The target is the DUF6385 domain-containing protein from Paenibacillus.

Target sequence: MSKKTRHCLRKGRSCLPPRCKKNGESKKPCGSNRKPASPFFSEQVFADISTTDDFIALPPQDTSNKSVYSYAVVNKGSEPVLAQVEIGPNGRDYTIDVEEVVPTGATAVVVPARFQRFTRLLVRSLNVGKPTGVTVYFQSQRAR

Starting nanobody, numbered sequentially rather than by an antibody scheme: EVQLVESGGGLVQAGGSLRLSCVASGIILEDHQLAWYRQPPGNERDWVATILRTTIIYADSVKGRFTVSRDNAKNTLYLQMNSLEPEDTATYYCWDDYSGIWGQGTLVTVSS

Every gain, loss and tie described here, like every structure, is a computational estimate rather than a measurement.

The binder's CDR2 residues T50 and I57 rest on target I56, I57 also meets target I49, and D97 in CDR3 forms a salt bridge with target R120. What does T50L/I57T/D97I do to the strength of the complex?

It is predicted to weaken it greatly, so the starting design remains the current lead. No reliable pose emerges. Disturbed packing or the lost charge could be responsible, but the replacements cannot be judged separately.

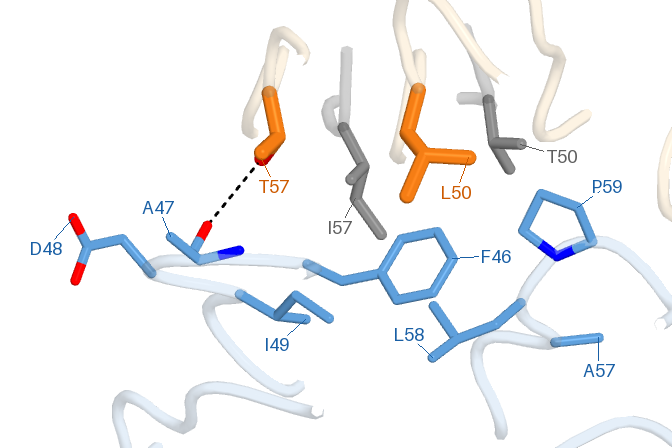
I57T and T50L near target F46, I49 and A57, with old side chains gray, new ones orange and target residues blue. Throughout, dashed lines are the polar contacts of just the one model drawn; only those that persist from model to model count as bonds in the text.

Binder L29, in CDR1, has no lasting contact with the target. Would the L29A variant bind less well than the current lead?

No, it is predicted to bind better, and L29A is carried forward. The alanine makes no steady contact either, so the interface does not explain the gain. A smaller side chain may let the loop settle more favorably.

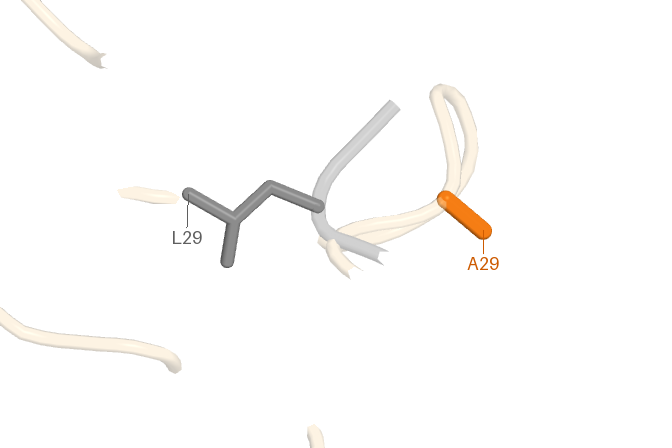
L29A, with no target residue near enough to draw.

In CDR2, binder T55 hydrogen-bonds to the backbone of target S50 and leans on target I56. Does T55W leave the binder's affinity intact?

No, predicted affinity drops sharply, and threonine stays. The nanobody docks differently, with the tryptophan against target F46, I49 and L58. The original site probably suits a small hydrogen-bonding side chain and cannot accommodate a bulky ring.

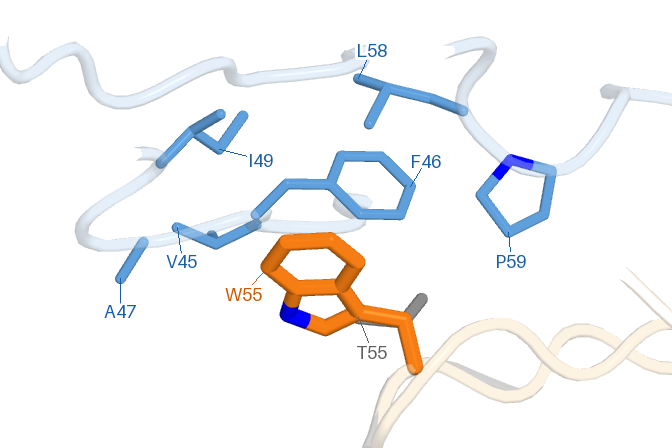
T55W near target F46, I49 and L58, with the old binder laid onto the new pose.

G100, in the binder's CDR3, makes no steady target contact. How does G100V affect the strength of the complex?

The modelled complex is far weaker, and the replacement is dropped. With no dependable pose, there are no contacts to explain why. Valine branches close to the backbone and may restrict a loop shape that glycine allows.

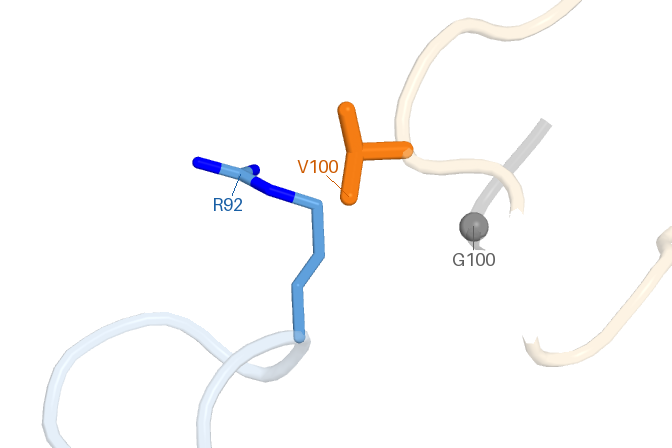
G100V beside target R92, with the variant laid onto the earlier design's pose.

Binder R53 in CDR2 forms a salt bridge with target D54, while the binder's I28 (CDR1), I56 (CDR2) and Y98 (CDR3) have no regular partners. Would I28K/R53K/I56T/Y98N bind less well than the current lead?

Yes, far less well by prediction, and the lead stands. The variant cannot be placed with confidence. Lysine preserves the positive charge, so one possibility is that binder I56 supports the shape of CDR2, though this step does not isolate it.

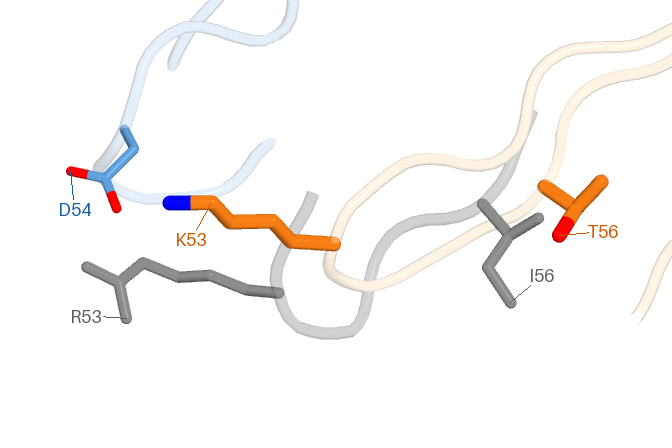
Binder replacements R53K and I56T, shown with target D54.

Binder R53 and D97 pair with the opposite charges of target D54 and R120, and binder G100 has no steady partner. Does predicted affinity survive R53K/D97N/G100Q?

Yes, it is about the same, so the lead is unchanged. K53 only grazes target T52 and D54, N97 hydrogen-bonds to target R120, and Q100 lies against target R92. The new contacts may offset the lost salt bridges, or those bridges may contribute little.

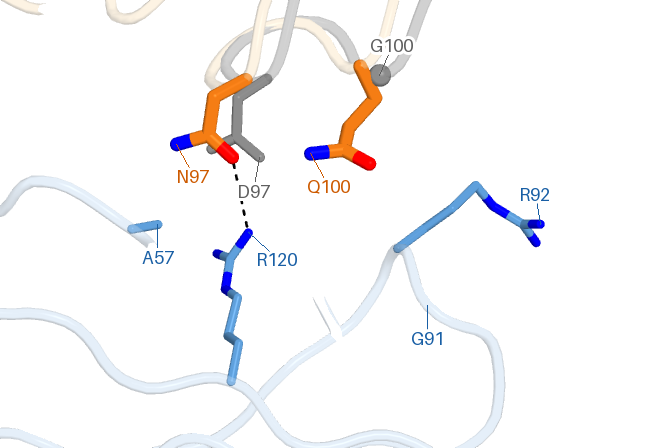
D97N and G100Q with target A57, R92 and R120.

Along the binder's CDR2, L52, T55 and I57 all touch target I56. L52 and R53 meet target D54, T55 bonds to the backbone of target S50, and I57 reaches target I49. What does L52F/R53Y/T55V/I57D do to the complex?

It greatly reduces the computed strength and is set aside. No clear docking arrangement remains. Valine lacks threonine's hydroxyl and aspartate brings charge to a hydrophobic patch, either of which could be costly.

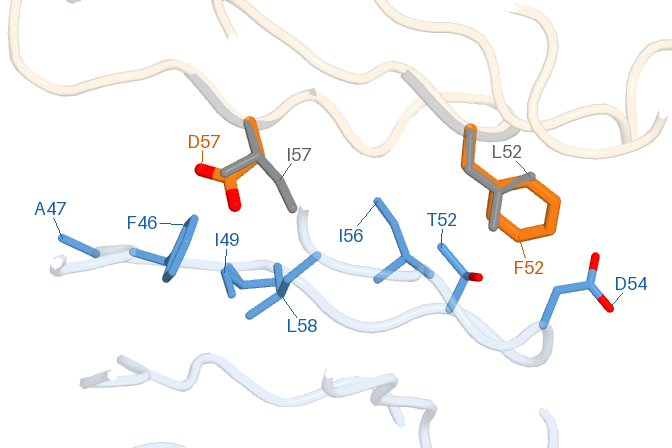
L52F and I57D near target I49, D54 and I56, overlaid on the earlier design's pose.

Binder L52 sits against target D54 and I56, R53 pairs with that same aspartate, and G100 has no stable contact. Would L52F/R53K/G100Q hold the target less well than the current lead?

No, it is expected to bind better, and it becomes the lead. F52 spreads across target D54, F55 and I56, K53 brushes target T52 and D54, and Q100 meets target R92. Since R53K/G100Q only tied when combined with D97N, the broader aromatic surface is a plausible contributor, although keeping D97 could also matter.

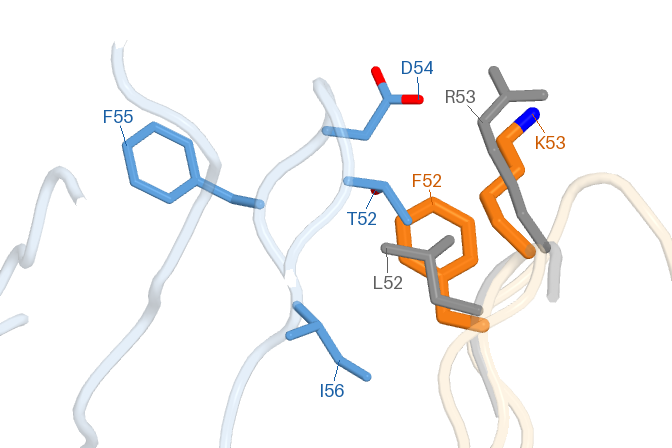
L52F and R53K with target T52, D54, F55 and I56.

Binder F52 now covers target D54, F55 and I56. Binder T50 and I57 share that isoleucine, and I57 also touches target F46 and I49. Does T50G/F52V/I57P leave affinity intact?

No, computed affinity falls steeply, and none of these is kept. The binder finds no convincing pose. Smaller side chains probably strip away packing, while glycine and proline may also unsettle the CDR2 backbone.

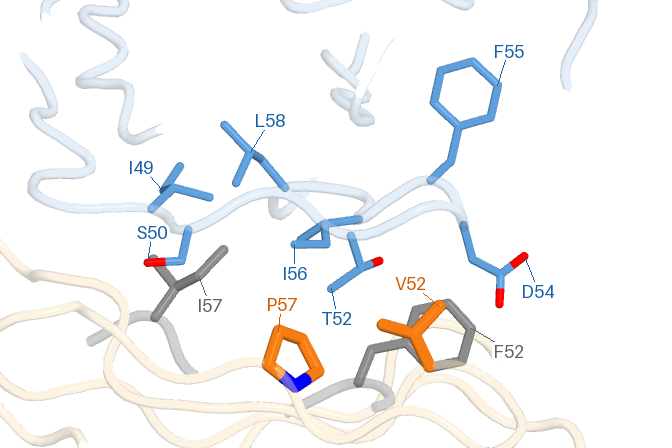
F52V and I57P near target I49, D54, F55 and I56.

Binder F52 lies along target residues 54 to 56, and T55 contacts target I56 and the S50 backbone. In CDR3, D97 and Q100 engage target R120 and R92. What happens to the strength of the complex with F52L/T55Y/D97L/Q100E?

It is predicted to fall a long way, so the lead holds. The pose is too uncertain to read. Tyrosine at binder position 55 may repeat the trouble seen with tryptophan, though the other replacements could add to it.

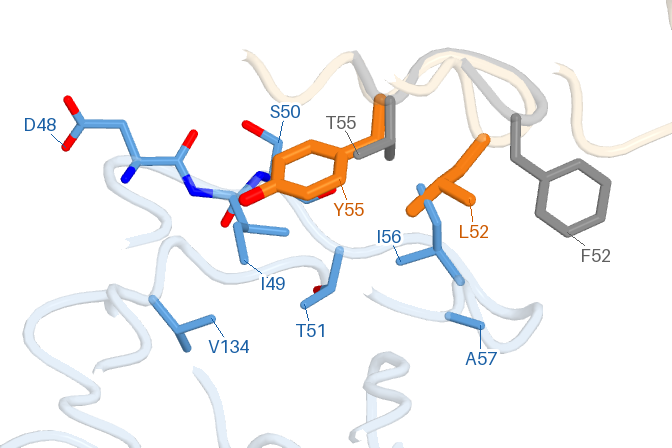
T55Y and F52L near target I49, S50 and I56, placed on the earlier design's pose.

Binder T50 and T55 both touch target I56, T55 bonds to the target's S50 backbone, and Q100 rests on target R92. Would T50F/T55M/Q100D bind less well than the current lead?

Yes, modelled binding is much poorer, and the variant is discarded. It has no trustworthy placement. Larger side chains may crowd target I56, and methionine cannot reproduce the hydrogen bonding of a hydroxyl.

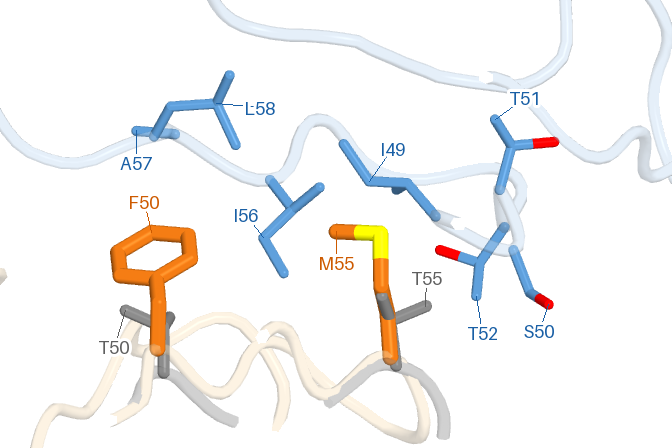
T55M and T50F near target S50, I56 and A57, superimposed on the earlier design's pose.

In the lead, F52 covers target residues 54 to 56, K53 skims target T52 and D54, T55 holds target S50 and I56, and D97 pairs with target R120. Is affinity preserved by F52L/K53R/T55P/D97Q?

No, a large drop is predicted, and the lead stays. No pose is well supported. Leucine and arginine both belonged to earlier leads, and position 97 has tolerated an amide, so suspicion falls mainly on proline, which removes the hydroxyl and constrains the backbone.

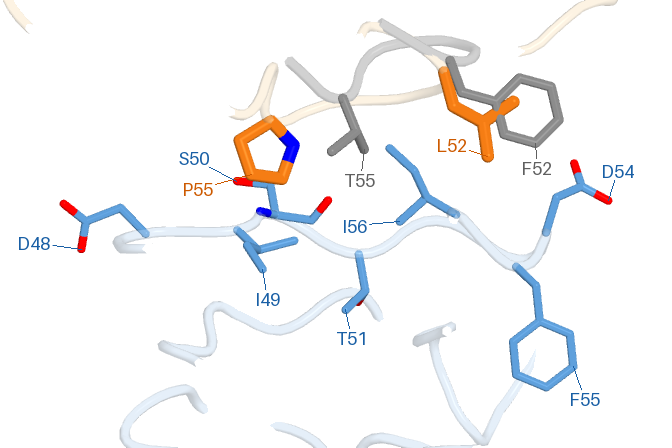
T55P and F52L near target S50, D54 and I56, set on the earlier design's pose.

Binder T50, at the start of CDR2, nestles against target I56. What does T50N alone do to the strength of the complex?

It weakens the predicted complex severely, so threonine is retained. The asparagine hydrogen-bonds to the backbone of target A57 but gives up the packing on target I56. That bond may not repay the cost of taking a polar amide out of water and losing threonine's compact fit.

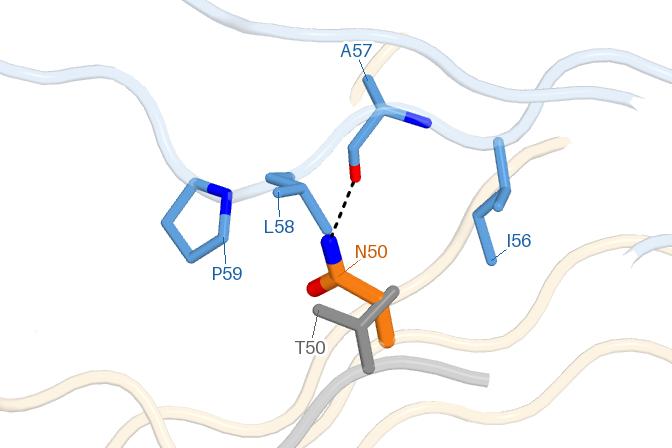
T50N with target I56, A57, L58 and P59.

Binder D97 forms its salt bridge with target R120, whereas I28 and E30 in CDR1 and Y98 in CDR3 lack steady contacts. Would I28K/E30K/D97H/Y98N bind less well than the current lead?

No, it is predicted to bind better, and all four replacements enter the lead. H97 makes only glancing contact with target A57 and R120, and the other three still have no steady partner. Elsewhere, binder Q33 gains packing on target I56, while F52 loses target F55. These contacts do not clearly explain the gain, which may reflect loop shape or a more positive overall charge.

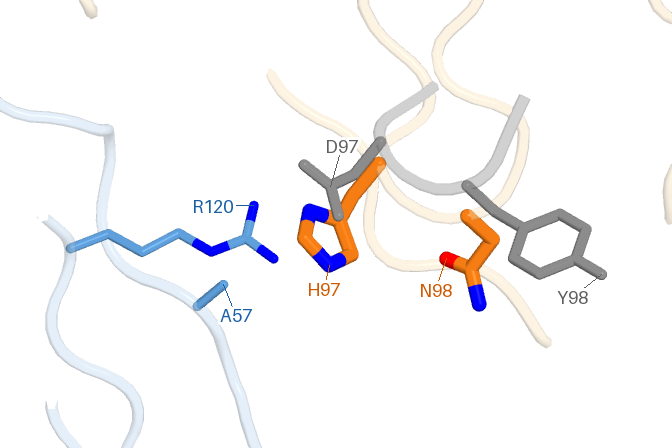
D97H and Y98N with target A57 and R120.

In CDR1, binder Q33 presses against target I56 and A57 and hydrogen-bonds to the latter's backbone. Does Q33V leave affinity intact?

No, expected affinity is far lower, and glutamine stays. The variant has no settled position on the target. Valine is shorter and has no side-chain hydrogen-bonding group, suggesting that glutamine's reach, its amide or both are important here.

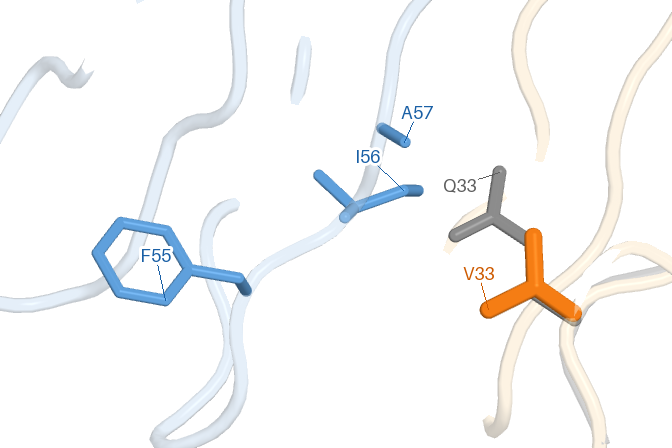
Q33V near target F55, I56 and A57, overlaid on the earlier design's pose.

Binder T50 now lacks a steady contact, while K53 touches target T52 and forms a salt bridge with target D54. T55 holds target S50 and I56, and I57 meets target F46 and I49. How does T50A/K53I/T55S/I57L change the strength of the complex?

It makes the modelled complex much weaker and is not adopted. The docking is unresolved. Losing lysine's charge may hurt, and even the conservative serine and leucine change shapes that could matter for close packing.

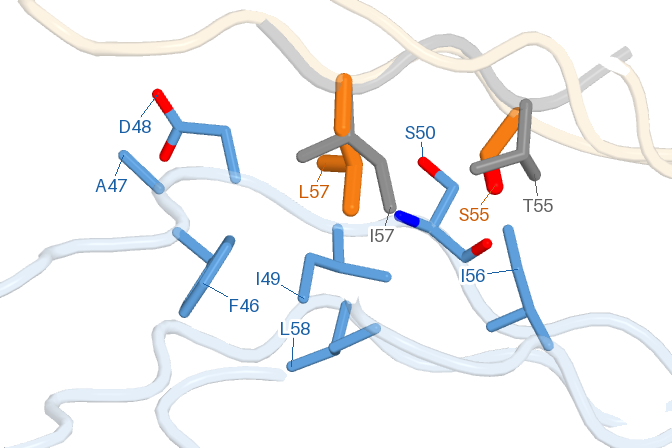
I57L and T55S near target F46, I49, S50 and I56, placed on the earlier design's pose.

Binder F52 rests on target D54 and I56, while A29 in CDR1 and S99 in CDR3 have no consistent contacts. Would A29V/F52L/S99N bind less well than the current lead?

Yes, predicted binding is far weaker, and the lead is kept. No reliable pose is available to explain it. The step removes the aromatic ring and adds bulk where shrinking the side chain helped before, so either may contribute, as may S99N.

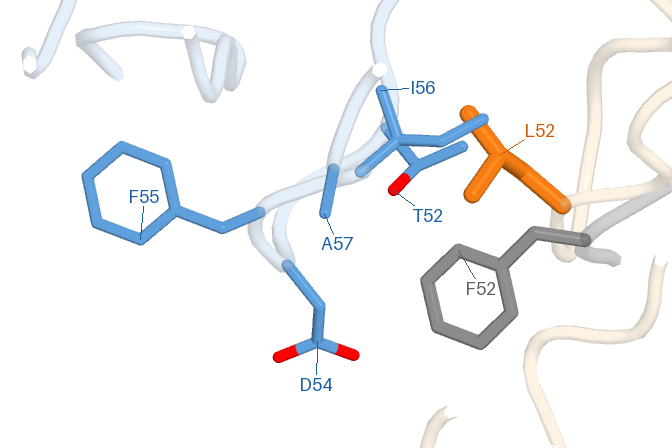
F52L near target T52, D54 and I56, superimposed on the earlier design's pose.

Binder F52 contacts target D54 and I56, I57 lies against target F46 and I49, and Q100 meets target R92. Does affinity hold up under F52N/I57F/Q100E?

No, computed affinity drops heavily, and the replacements are not kept. The pose shifts: N52 hardly reaches target I56, F57 sits on target F46, L58 and P59, and E100 has no steady partner. Binder W47 trades target F46 for P60 and binder T54 picks up target S50, while Q33 and K53 lose their packing on target I56 and T52, respectively. The larger ring at binder position 57 may draw the nanobody away from a site that asparagine holds poorly.

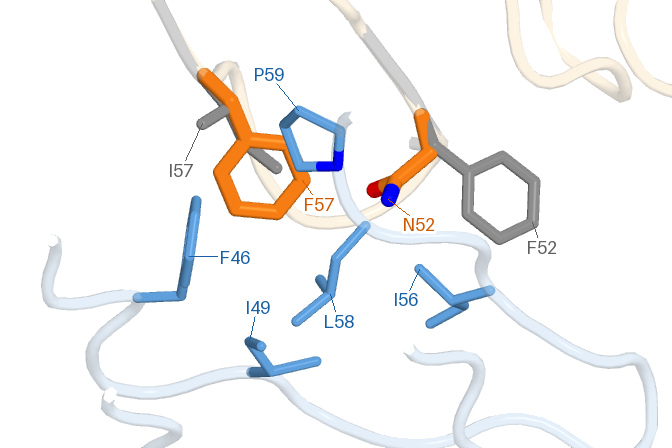
I57F and F52N near target F46, I56, L58 and P59, with the old binder laid onto the new pose.

Which design comes out best overall?

It is the one carrying I28K/L29A/E30K/L52F/R53K/D97H/Y98N/G100Q, which has a confidently modelled interface and is predicted to bind far better than the starting nanobody.

Final sequence: EVQLVESGGGLVQAGGSLRLSCVASGIKAKDHQLAWYRQPPGNERDWVATIFKTTIIYADSVKGRFTVSRDNAKNTLYLQMNSLEPEDTATYYCWDHNSQIWGQGTLVTVSS

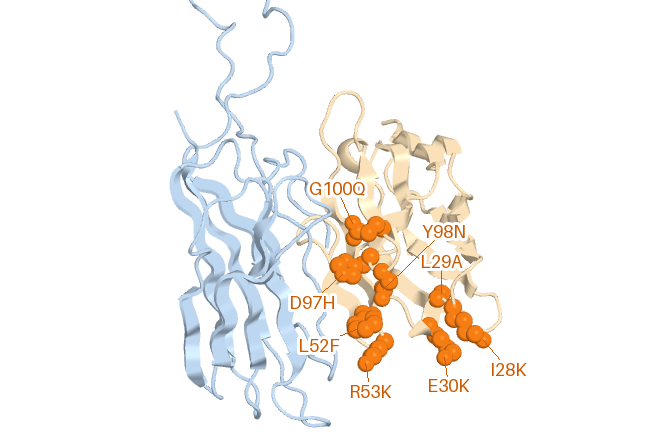
The whole final complex, with the target pale blue, the binder pale orange and side chains that differ from the start as orange spheres.

What does this target want from a binder?

The predictions favor close packing around target I56, I49 and F46, supported by hydrogen bonds to the target's backbone. Single replacements give the clearest evidence: glutamine is favored at binder position 33, reaching the backbone of target A57, and threonine at 55, bonding to that of target S50. Threonine also beats asparagine at 50, and alanine beats leucine at 29, though neither makes steady contact in the final complex.

Combined replacements point less firmly to an aromatic ring at binder position 52, a positive side chain at 53 facing target D54, isoleucine at 57, and glutamine at 100 against target R92. The salt bridge from position 97 appears dispensable. The framework adds contacts that no step tests: W47 on target F46 and P59, a salt bridge from K63 to target D48, and a hydrogen bond from the G42 backbone to target K35.

The predictions disfavor bulk at binder position 55, valine at 33 or 100, and broad remodelling of CDR2 that includes positions 50, 55 or 57. They tend to reward keeping this core and its pose, since new contacts gained at its expense do not make up the loss.